A small patch of protein surface that mixes charged groups, exposed backbone and greasy side chains poses a chemical problem: a binder must cover the nonpolar parts while finding partners for the polar groups it shields from water. Here the patch belongs to a DUF1801 domain-containing protein from Actinomyces, and the binder is an antibody Fv. All structures and binding outcomes here are computed predictions, not experimental measurements.

Target sequence: MAQNKTRPTDVPVEDFLATATPRRREESRVLIDLMQGITGEPPVMWGPSIIGFGSYHYRYSSGRQGDAALAAFSPRKARMTIYLPDGCARHADALASLGPDSSTVSCVYVSRLSDIDLDVLNGIVTESVAHMRALPDQSQPAEES

Starting antibody: VH: EVQLVESGGGLIQPGGSLRLSCAASGLTISEYAMHWVRQAPGKGLEWVSVLLPSGSTNYADSVKGRFTISRNNSKNTLYLQMNSLRAEDTAIYYCARQSENSFDSWGQGTLVTVSS VL: DIQMTQSPSSVSASVGDRVTITCRASQGISEDLAWYQQKPGKAPQLLIYAADNLHSGVPPRFSGSGSGTDFTLTITSLQPEDFASYYCQQAYNWRSATFGGGTKVEIK

Co-folded model of the target and the binder:
Amino acid sequence: MAQNKTRPTDVPVEDFLATATPRRREESRVLIDLMQGITGEPPVMWGPSIIGFGSYHYRYSSGRQGDAALAAFSPRKARMTIYLPDGCARHADALASLGPDSSTVSCVYVSRLSDIDLDVLNGIVTESVAHMRALPDQSQPAEES
Amino acid sequence: EVQLVESGGGLIQPGGSLRLSCAASGLTISEYAMHWVRQAPGKGLEWVSVLLPSGSTNYADSVKGRFTISRNNSKNTLYLQMNSLRAEDTAIYYCARQSENSFDSWGQGTLVTVSS
Amino acid sequence: DIQMTQSPSSVSASVGDRVTITCRASQGISEDLAWYQQKPGKAPQLLIYAADNLHSGVPPRFSGSGSGTDFTLTITSLQPEDFASYYCQQAYNWRSATFGGGTKVEIK
Repeated sequence: MAQNKTRPTDVPVEDFLATATPRRREESRVLIDLMQGITGEPPVMWGPSIIGFGSYHYRYSSGRQGDAALAAFSPRKARMTIYLPDGCARHADALASLGPDSSTVSCVYVSRLSDIDLDVLNGIVTESVAHMRALPDQSQPAEES
Repeated sequence: EVQLVESGGGLIQPGGSLRLSCAASGLTISEYAMHWVRQAPGKGLEWVSVLLPSGSTNYADSVKGRFTISRNNSKNTLYLQMNSLRAEDTAIYYCARQSENSFDSWGQGTLVTVSS
Repeated sequence: DIQMTQSPSSVSASVGDRVTITCRASQGISEDLAWYQQKPGKAPQLLIYAADNLHSGVPPRFSGSGSGTDFTLTITSLQPEDFASYYCQQAYNWRSATFGGGTKVEIK
């Protein structure tokens, strides 16, 4: 199993966005405003392609631990990926009214932001961040994606 | 319409210096990752350098320490300063814009010939 | 550095033939691969981005596939204007680029 642990970096977000399509750049600005507004945290590059906001510490029962972003997204050409650390299942009803999307355990994939209800998305991310902030530090097994 | 026009190529002796220019229209170069890519006669494409909006740069190992990428934002022009030129630097030099995580705009190229 | 191995280096084909070109990355690059066409004396032109997305104006006889390390460009029913050189390029490490060695598609 490949070791691909994502960590915060000092790489400017604007340099990463400069390589994206014009549409993904504009969509990324929308998500930055949304997630920065919800978390109160600035955007930070996590690994090569994830824009994250804030952080929380997790610890698996095995003793393996690390940090992850409270909210995050990744602008890919084919899809915008939105990360929900508390898992997509908690948001099933809201996801049903979001618009055209698909999801995994912890990721929501959106083709175009103009096709979804951003107020619904705001609510989902708000709930997710609030849930993650309410968890006890360093005692919660993290969801796996 | 995006246009990239390279200039400054020519014949130069080994050890010499040349500065290439890439004038851009239809885009603001400081908003994009801008690249130089070269192609030796009869050979494939070789990436040379990138300049990012932050001013950060990167270079192929074959040109590190000899080539410098830069821009003048008021002239919307990208540059490649090439020093200590060698015969193996002989190529057509293209500037390219990275968008869509790919090089979607290329100039026509300018020929640099390094020979005695 | 991510190395790109492209094969074959050349292929002889007739109008109407199906041509397949492969590109292999030395490490996983997700779908971050582009394909370019270059006609003699001209600059390269983008054909496919993100492994399988056709650039604007590219005919549907071109297609791309693959993810991770192995990628394929297919031309179904080769046309006279398709006799050119083709290059793959990794876009995963966006602070650089690495091209494959190229494939020359020649008339038989």

Residues are numbered sequentially along each chain, not by an antibody scheme. Each design is compared with the reference, the best design so far, which is initially the starting antibody.

Q: What happens with heavy A33->M, in CDR-H1?

A: The design ranks far worse. The alanine only grazes target A18 and T19, and with methionine the model finds no reliable placement for the antibody. A long side chain probably has no room this close to the target helix.

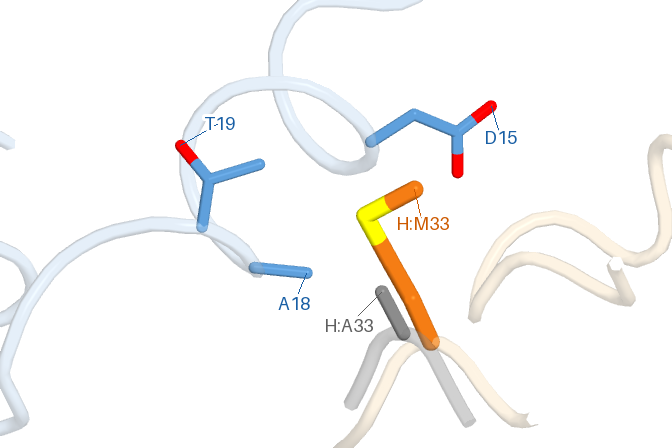
Heavy A33->M beside target D15, A18 and T19, with the old side chain gray, the new one orange and target residues blue. These views use one predicted model apiece and draw its polar contacts as dashes; the text follows the consensus of the predictions, so the two can differ.

Q: How does heavy Q98->L, in CDR-H3, fare?

A: It is predicted to be neutral. Glutamine rests against target T19, whereas leucine only brushes A18 and T19. The backbone hydrogen bond to T19 passes from heavy N101 to heavy E100, which may leave the loop about as well anchored. The reference stays.

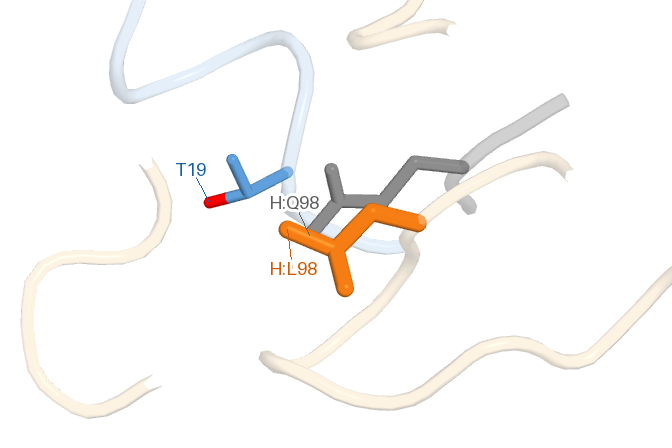
Heavy Q98->L with target T19.

Q: What about light W94->Y, in CDR-L3?

A: This design is a poorer predicted binder. Tryptophan covers target V11, D15, F16 and T19 and hydrogen-bonds to the backbone of P48. With tyrosine, the binding geometry becomes uncertain. A single ring probably cannot reproduce the indole's combination of broad surface and well-placed donor.

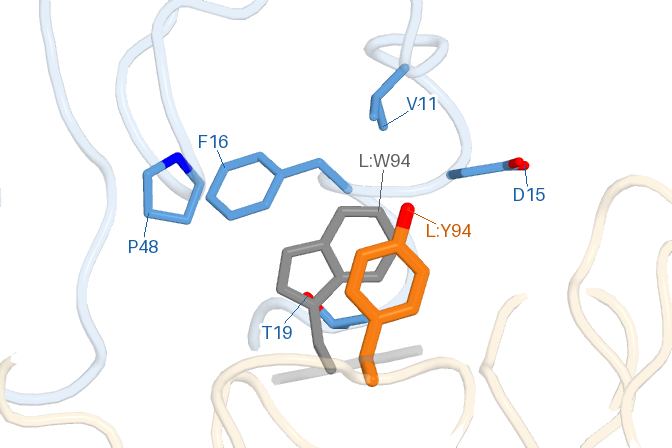
Light W94->Y with target V11, D15, F16, T19 and P48.

Q: What does light Y92->N do in the same loop?

A: It ranks worse. The tyrosine makes only glancing contact with target P48, yet asparagine leaves no dependable model of the complex. Such a faint contact hardly explains the loss; the ring may also support the shape of CDR-L3.

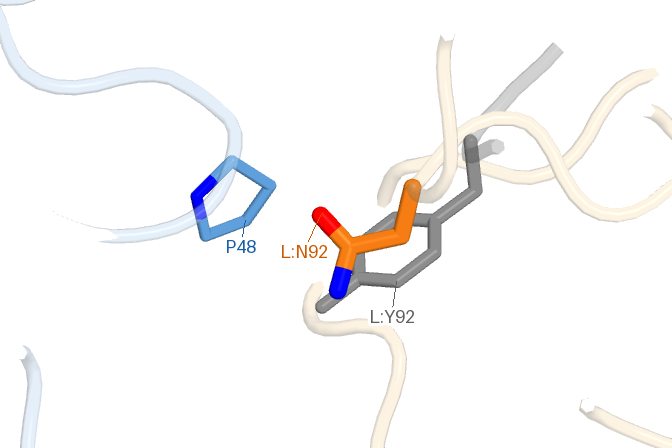
Light Y92->N with target P48.

Q: What comes of heavy Y32->F / light D32->A / light Y49->L / light Y92->S?

A: The set is strongly disfavored by the calculation. In the reference, heavy Y32 lies against target R25 and light Y92 grazes P48, while light D32 and the framework residue light Y49 make no consistent contact. The variant cannot be placed with confidence. Losing the light Y92 ring again may contribute, but the effects cannot be separated.

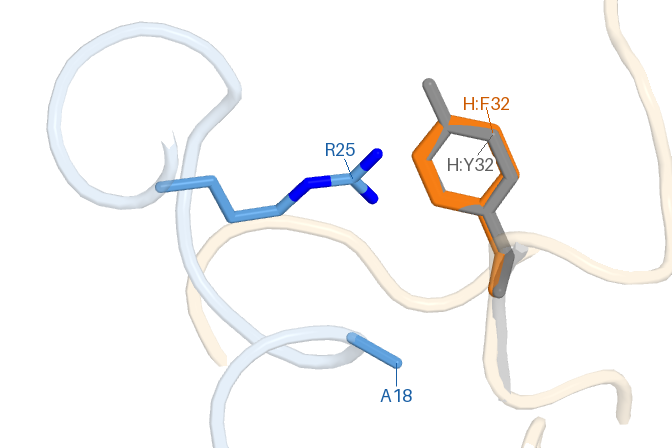
Heavy Y32->F with target A18 and R25, the variant laid onto the earlier design's pose.

Q: How does heavy E31->Y / heavy Y32->Q / heavy L52->R / light A50->E compare?

A: It is predicted to bind far worse. Heavy E31 and Y32 originally meet target R25 through a backbone hydrogen bond and packing, heavy L52 touches D15, and light A50 touches K77. The new arginine and glutamate look like charge partners for D15 and K77, but no credible pose emerges. Matching charges on paper does not ensure a fit.

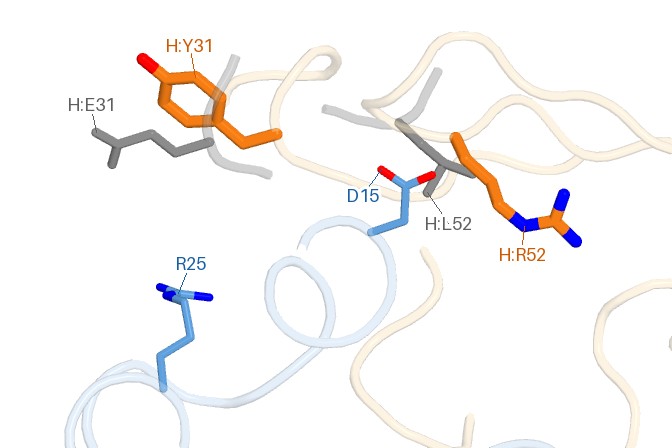
Heavy E31->Y / L52->R with target D15 and R25.

Q: What is the effect of heavy L52->F, in CDR-H2?

A: The design ranks better. Phenylalanine packs against target D15, as leucine does. Nearby, heavy S56 gains a hydrogen bond to D15 while heavy P53 loses its contact with that residue. The flat ring may fit this side of the helix more closely. This design becomes the reference.

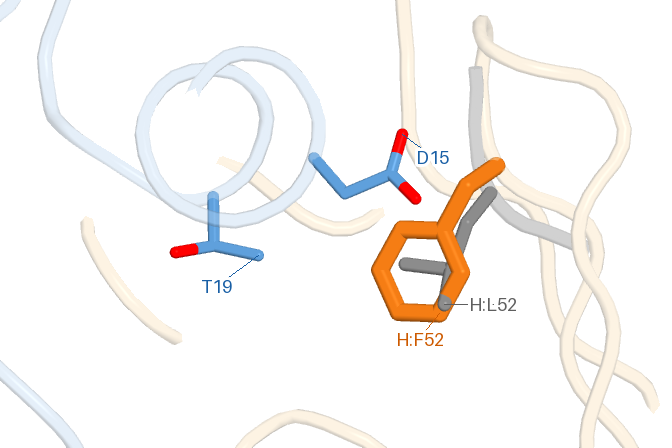
Heavy L52->F with target D15 and T19.

Q: Where does heavy E100->D, in CDR-H3, lead?

A: It ranks about the same. Glutamate lies against target T21. Aspartate instead contacts R76 and K77, forming a salt bridge with R76 and hydrogen bonds to the backbones of K77 and T19. Heavy N101 also gains a bond to T19. However, heavy S54 and S56 each lose a bond to D15, and light A50 leaves K77. Gains and losses appear to cancel, and the mutation is not kept.

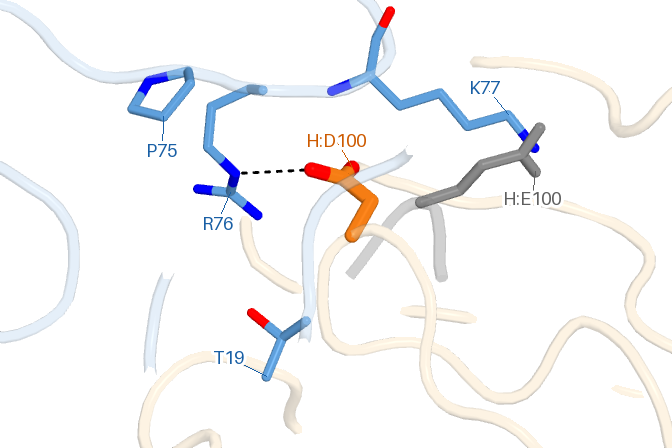
Heavy E100->D with target T19, P75, R76 and K77, the old binder laid onto the new pose.

Q: What does the calculation make of heavy A33->G?

A: The mutation is predicted to be beneficial. Alanine skims target A18 and T19, and glycine skims only A18. Heavy S54 now reaches target P12, although heavy S56 gives up its bond to D15. Together with the methionine result, this suggests a tight spot where less bulk lets the neighboring loops settle. Glycine joins heavy F52 in the reference.

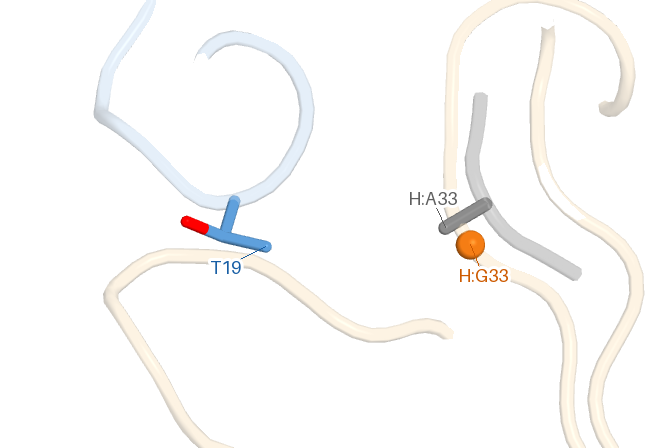
Heavy A33->G with target T19.

Q: How does light N93->S, in CDR-L3, turn out?

A: It is predicted to be neutral. Neither side chain holds a contact with the target, which probably explains why this exchange of small polar residues matters little. Heavy P53 loses a contact with target E14 at no apparent cost. The reference is unchanged.

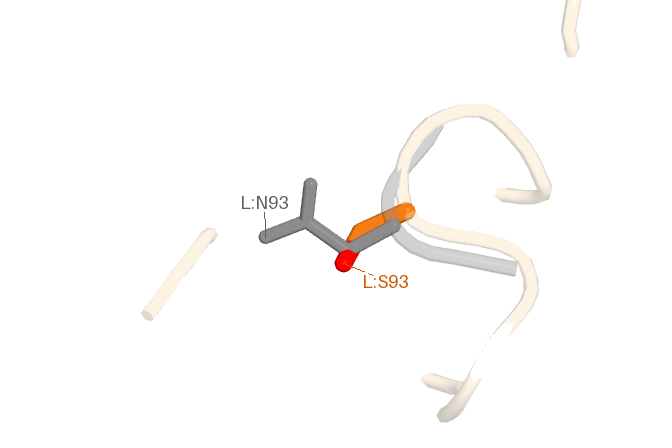
Light N93->S, with no target residue close enough to be drawn.

Q: What happens with heavy E100->D / light N53->S / light H55->R / light N93->S?

A: The combination is a better predicted binder. Light S53, in CDR-L2, makes a hydrogen bond to target K77 that asparagine does not. Heavy D100 keeps the glutamate's contacts with T19 and T21, while light R55 and S93 stay clear of the target. Elsewhere, light S30 gains a bond to R76 and heavy S54 a backbone bond to E14, as heavy P53 loses touch with E14.

Heavy E100->D and light N93->S are each neutral alone in earlier designs, so the CDR-L2 mutations are plausible contributors, though neither is isolated. All four enter the reference.

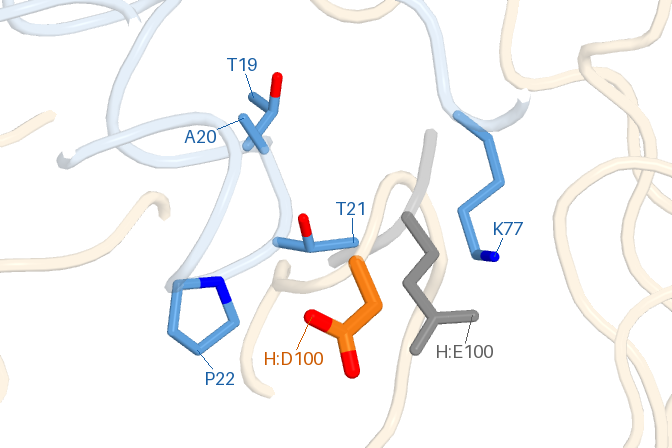
Heavy E100->D with target T19, A20, T21, P22 and K77.

Q: What about heavy S102->A, in CDR-H3?

A: The calculation neither favors nor disfavors it. Serine and alanine both lack a lasting target contact, so the hydroxyl seems dispensable. The reference keeps its serine.

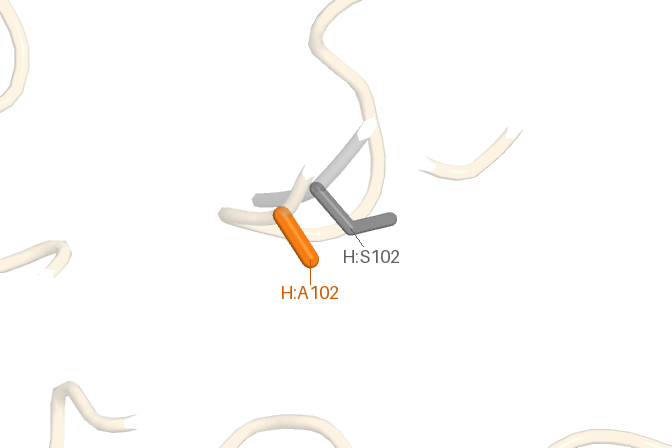
Heavy S102->A, with no target residue close enough to be drawn.

Q: How does light Y92->P fare?

A: It ranks far worse. In the current reference the tyrosine packs against target P48, and with proline no trustworthy pose is found. Like asparagine, proline removes the aromatic ring. It also restricts the backbone, which may distort the loop carrying light W94.

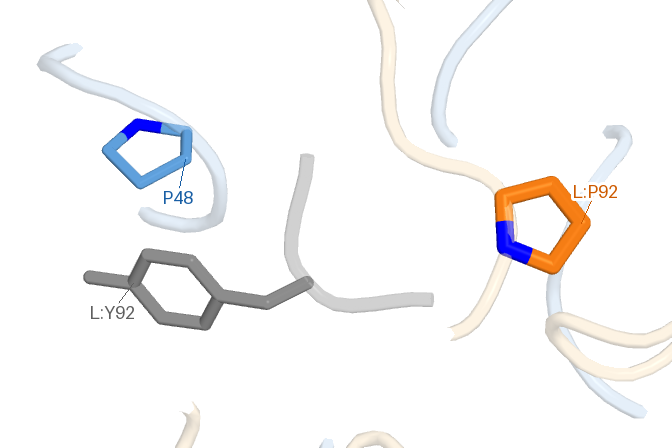
Light Y92->P with target P48, the variant laid onto the earlier design's pose.

Q: What results from heavy Y32->F / heavy D100->S / light S30->L / light W94->G?

A: The design is predicted to bind worse. Light G94 retains none of the tryptophan's contacts, and light L30 merely brushes target R76 where serine hydrogen-bonds to it. Heavy S100 keeps the backbone bond to T19 but leaves T21, while heavy F32 grazes A18 and R25 just as tyrosine does. New interactions of heavy N101 with T19 and light E31 with R76 do not compensate. Losing the indole is a likely cause, though it is not isolated here.

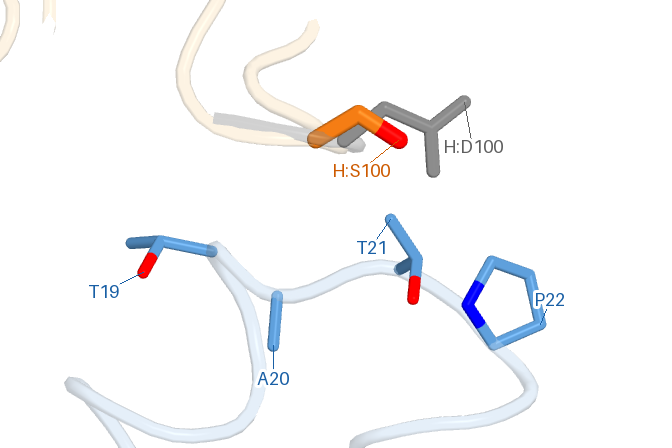
Heavy D100->S with target T19, A20, T21 and P22.

Q: What does heavy Q98->L do in the current reference?

A: This time it is predicted to be deleterious. Both side chains pack against target T19, and heavy N101 even gains a hydrogen bond to T19, so the contacts do not explain the drop. A mutation that is neutral in one background need not stay neutral in another.

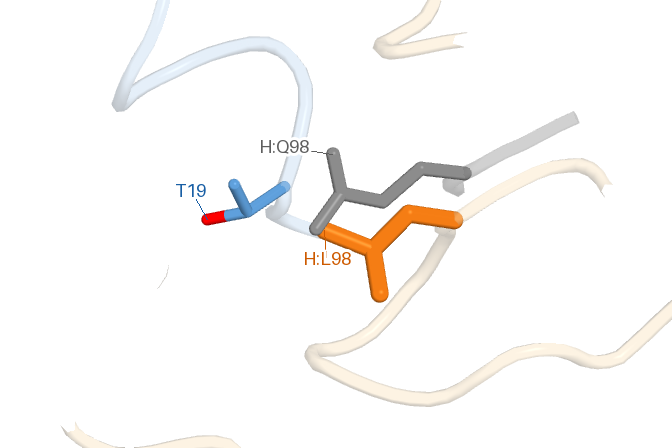
Heavy Q98->L with target T19.

Q: How does heavy E31->W / heavy N101->Q / light Y49->D / light W94->M compare?

A: It is a much poorer predicted binder. In the reference, heavy E31 grazes target A18, heavy N101 bonds backbone to backbone with T19, light Y49 lies against K77, and light W94 covers the patch around F16. The variant has no well-defined placement. This fits the other replacements of light W94, but any of the mutations could contribute.

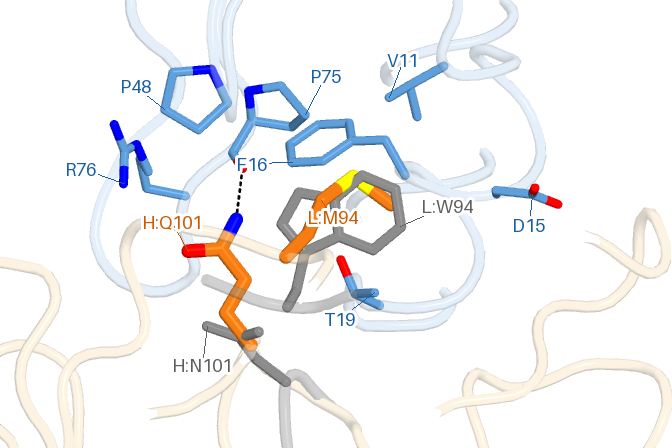
Light W94->M / heavy N101->Q with target V11, D15, F16, T19, P48, P75 and R76.

Q: What follows from heavy P53->N / heavy S54->Y / light D32->Q / light A50->Q?

A: The design ranks far worse, and the antibody is modelled in a different pose. Heavy P53 and S54 originally hold target P12, E14, D15 and A18; their replacements meet E14, R29, I32, D33 and Q36. In the reference, light D32 has a salt bridge with R76 and light A50 a contact with K77, whereas the glutamines sit near target T126. Disturbing both sides of the interface together probably dislodges the antibody.

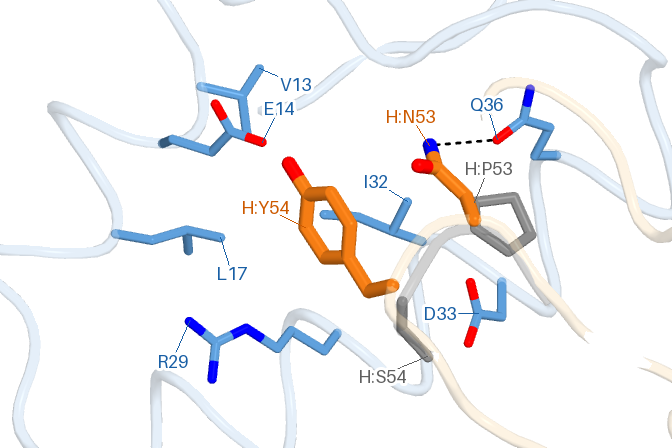
Heavy S54->Y / P53->N with target E14, R29, I32, D33 and Q36, the old binder laid onto the new pose.

The best design overall carries heavy A33->G / heavy L52->F / heavy E100->D / light N53->S / light H55->R / light N93->S. It ranks far better than the starting antibody, and its interface is predicted with confidence.

Final antibody: VH: EVQLVESGGGLIQPGGSLRLSCAASGLTISEYGMHWVRQAPGKGLEWVSVLFPSGSTNYADSVKGRFTISRNNSKNTLYLQMNSLRAEDTAIYYCARQSDNSFDSWGQGTLVTVSS VL: DIQMTQSPSSVSASVGDRVTITCRASQGISEDLAWYQQKPGKAPQLLIYAADSLRSGVPPRFSGSGSGTDFTLTITSLQPEDFASYYCQQAYSWRSATFGGGTKVEIK

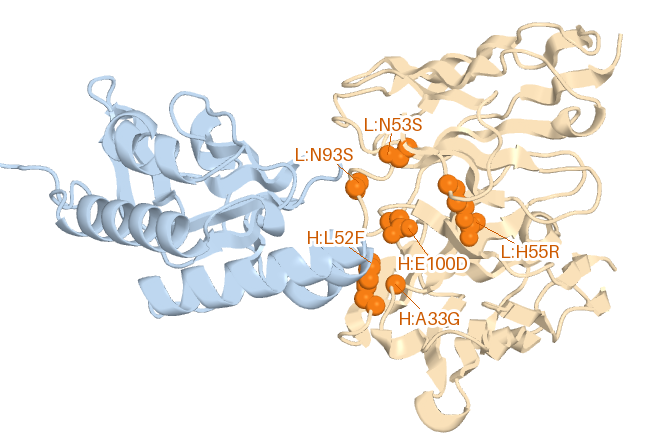
The whole final complex, with the target pale blue, the binder pale orange and side chains that differ from the start as orange spheres.

The predictions favor a close fit around the target helix bearing D15, A18 and T19. On the heavy chain, that means glycine at 33, phenylalanine at 52, and the compact P53 and S54, with the serine hydrogen-bonding to target E14 and D15. Heavy Q98 packs against target T19, while heavy D100 and N101 bind it through their backbones.

On the light chain, the calculation favors tryptophan at 94 over the patch formed by target V11, F16 and P48, with tyrosine at 92 beside it. Target R76 is met by light S30 and the acidic light D32, and target K77 by light Y49, A50 and the hydroxyl of S53, although these positions are tested only in combination. Light 93 and heavy 102 tolerate the small substitutions tried.

The predictions argue against bulk at heavy 33, leucine at heavy 98 in the improved interface, replacing light Y92 or W94, and changing several contacting residues at once.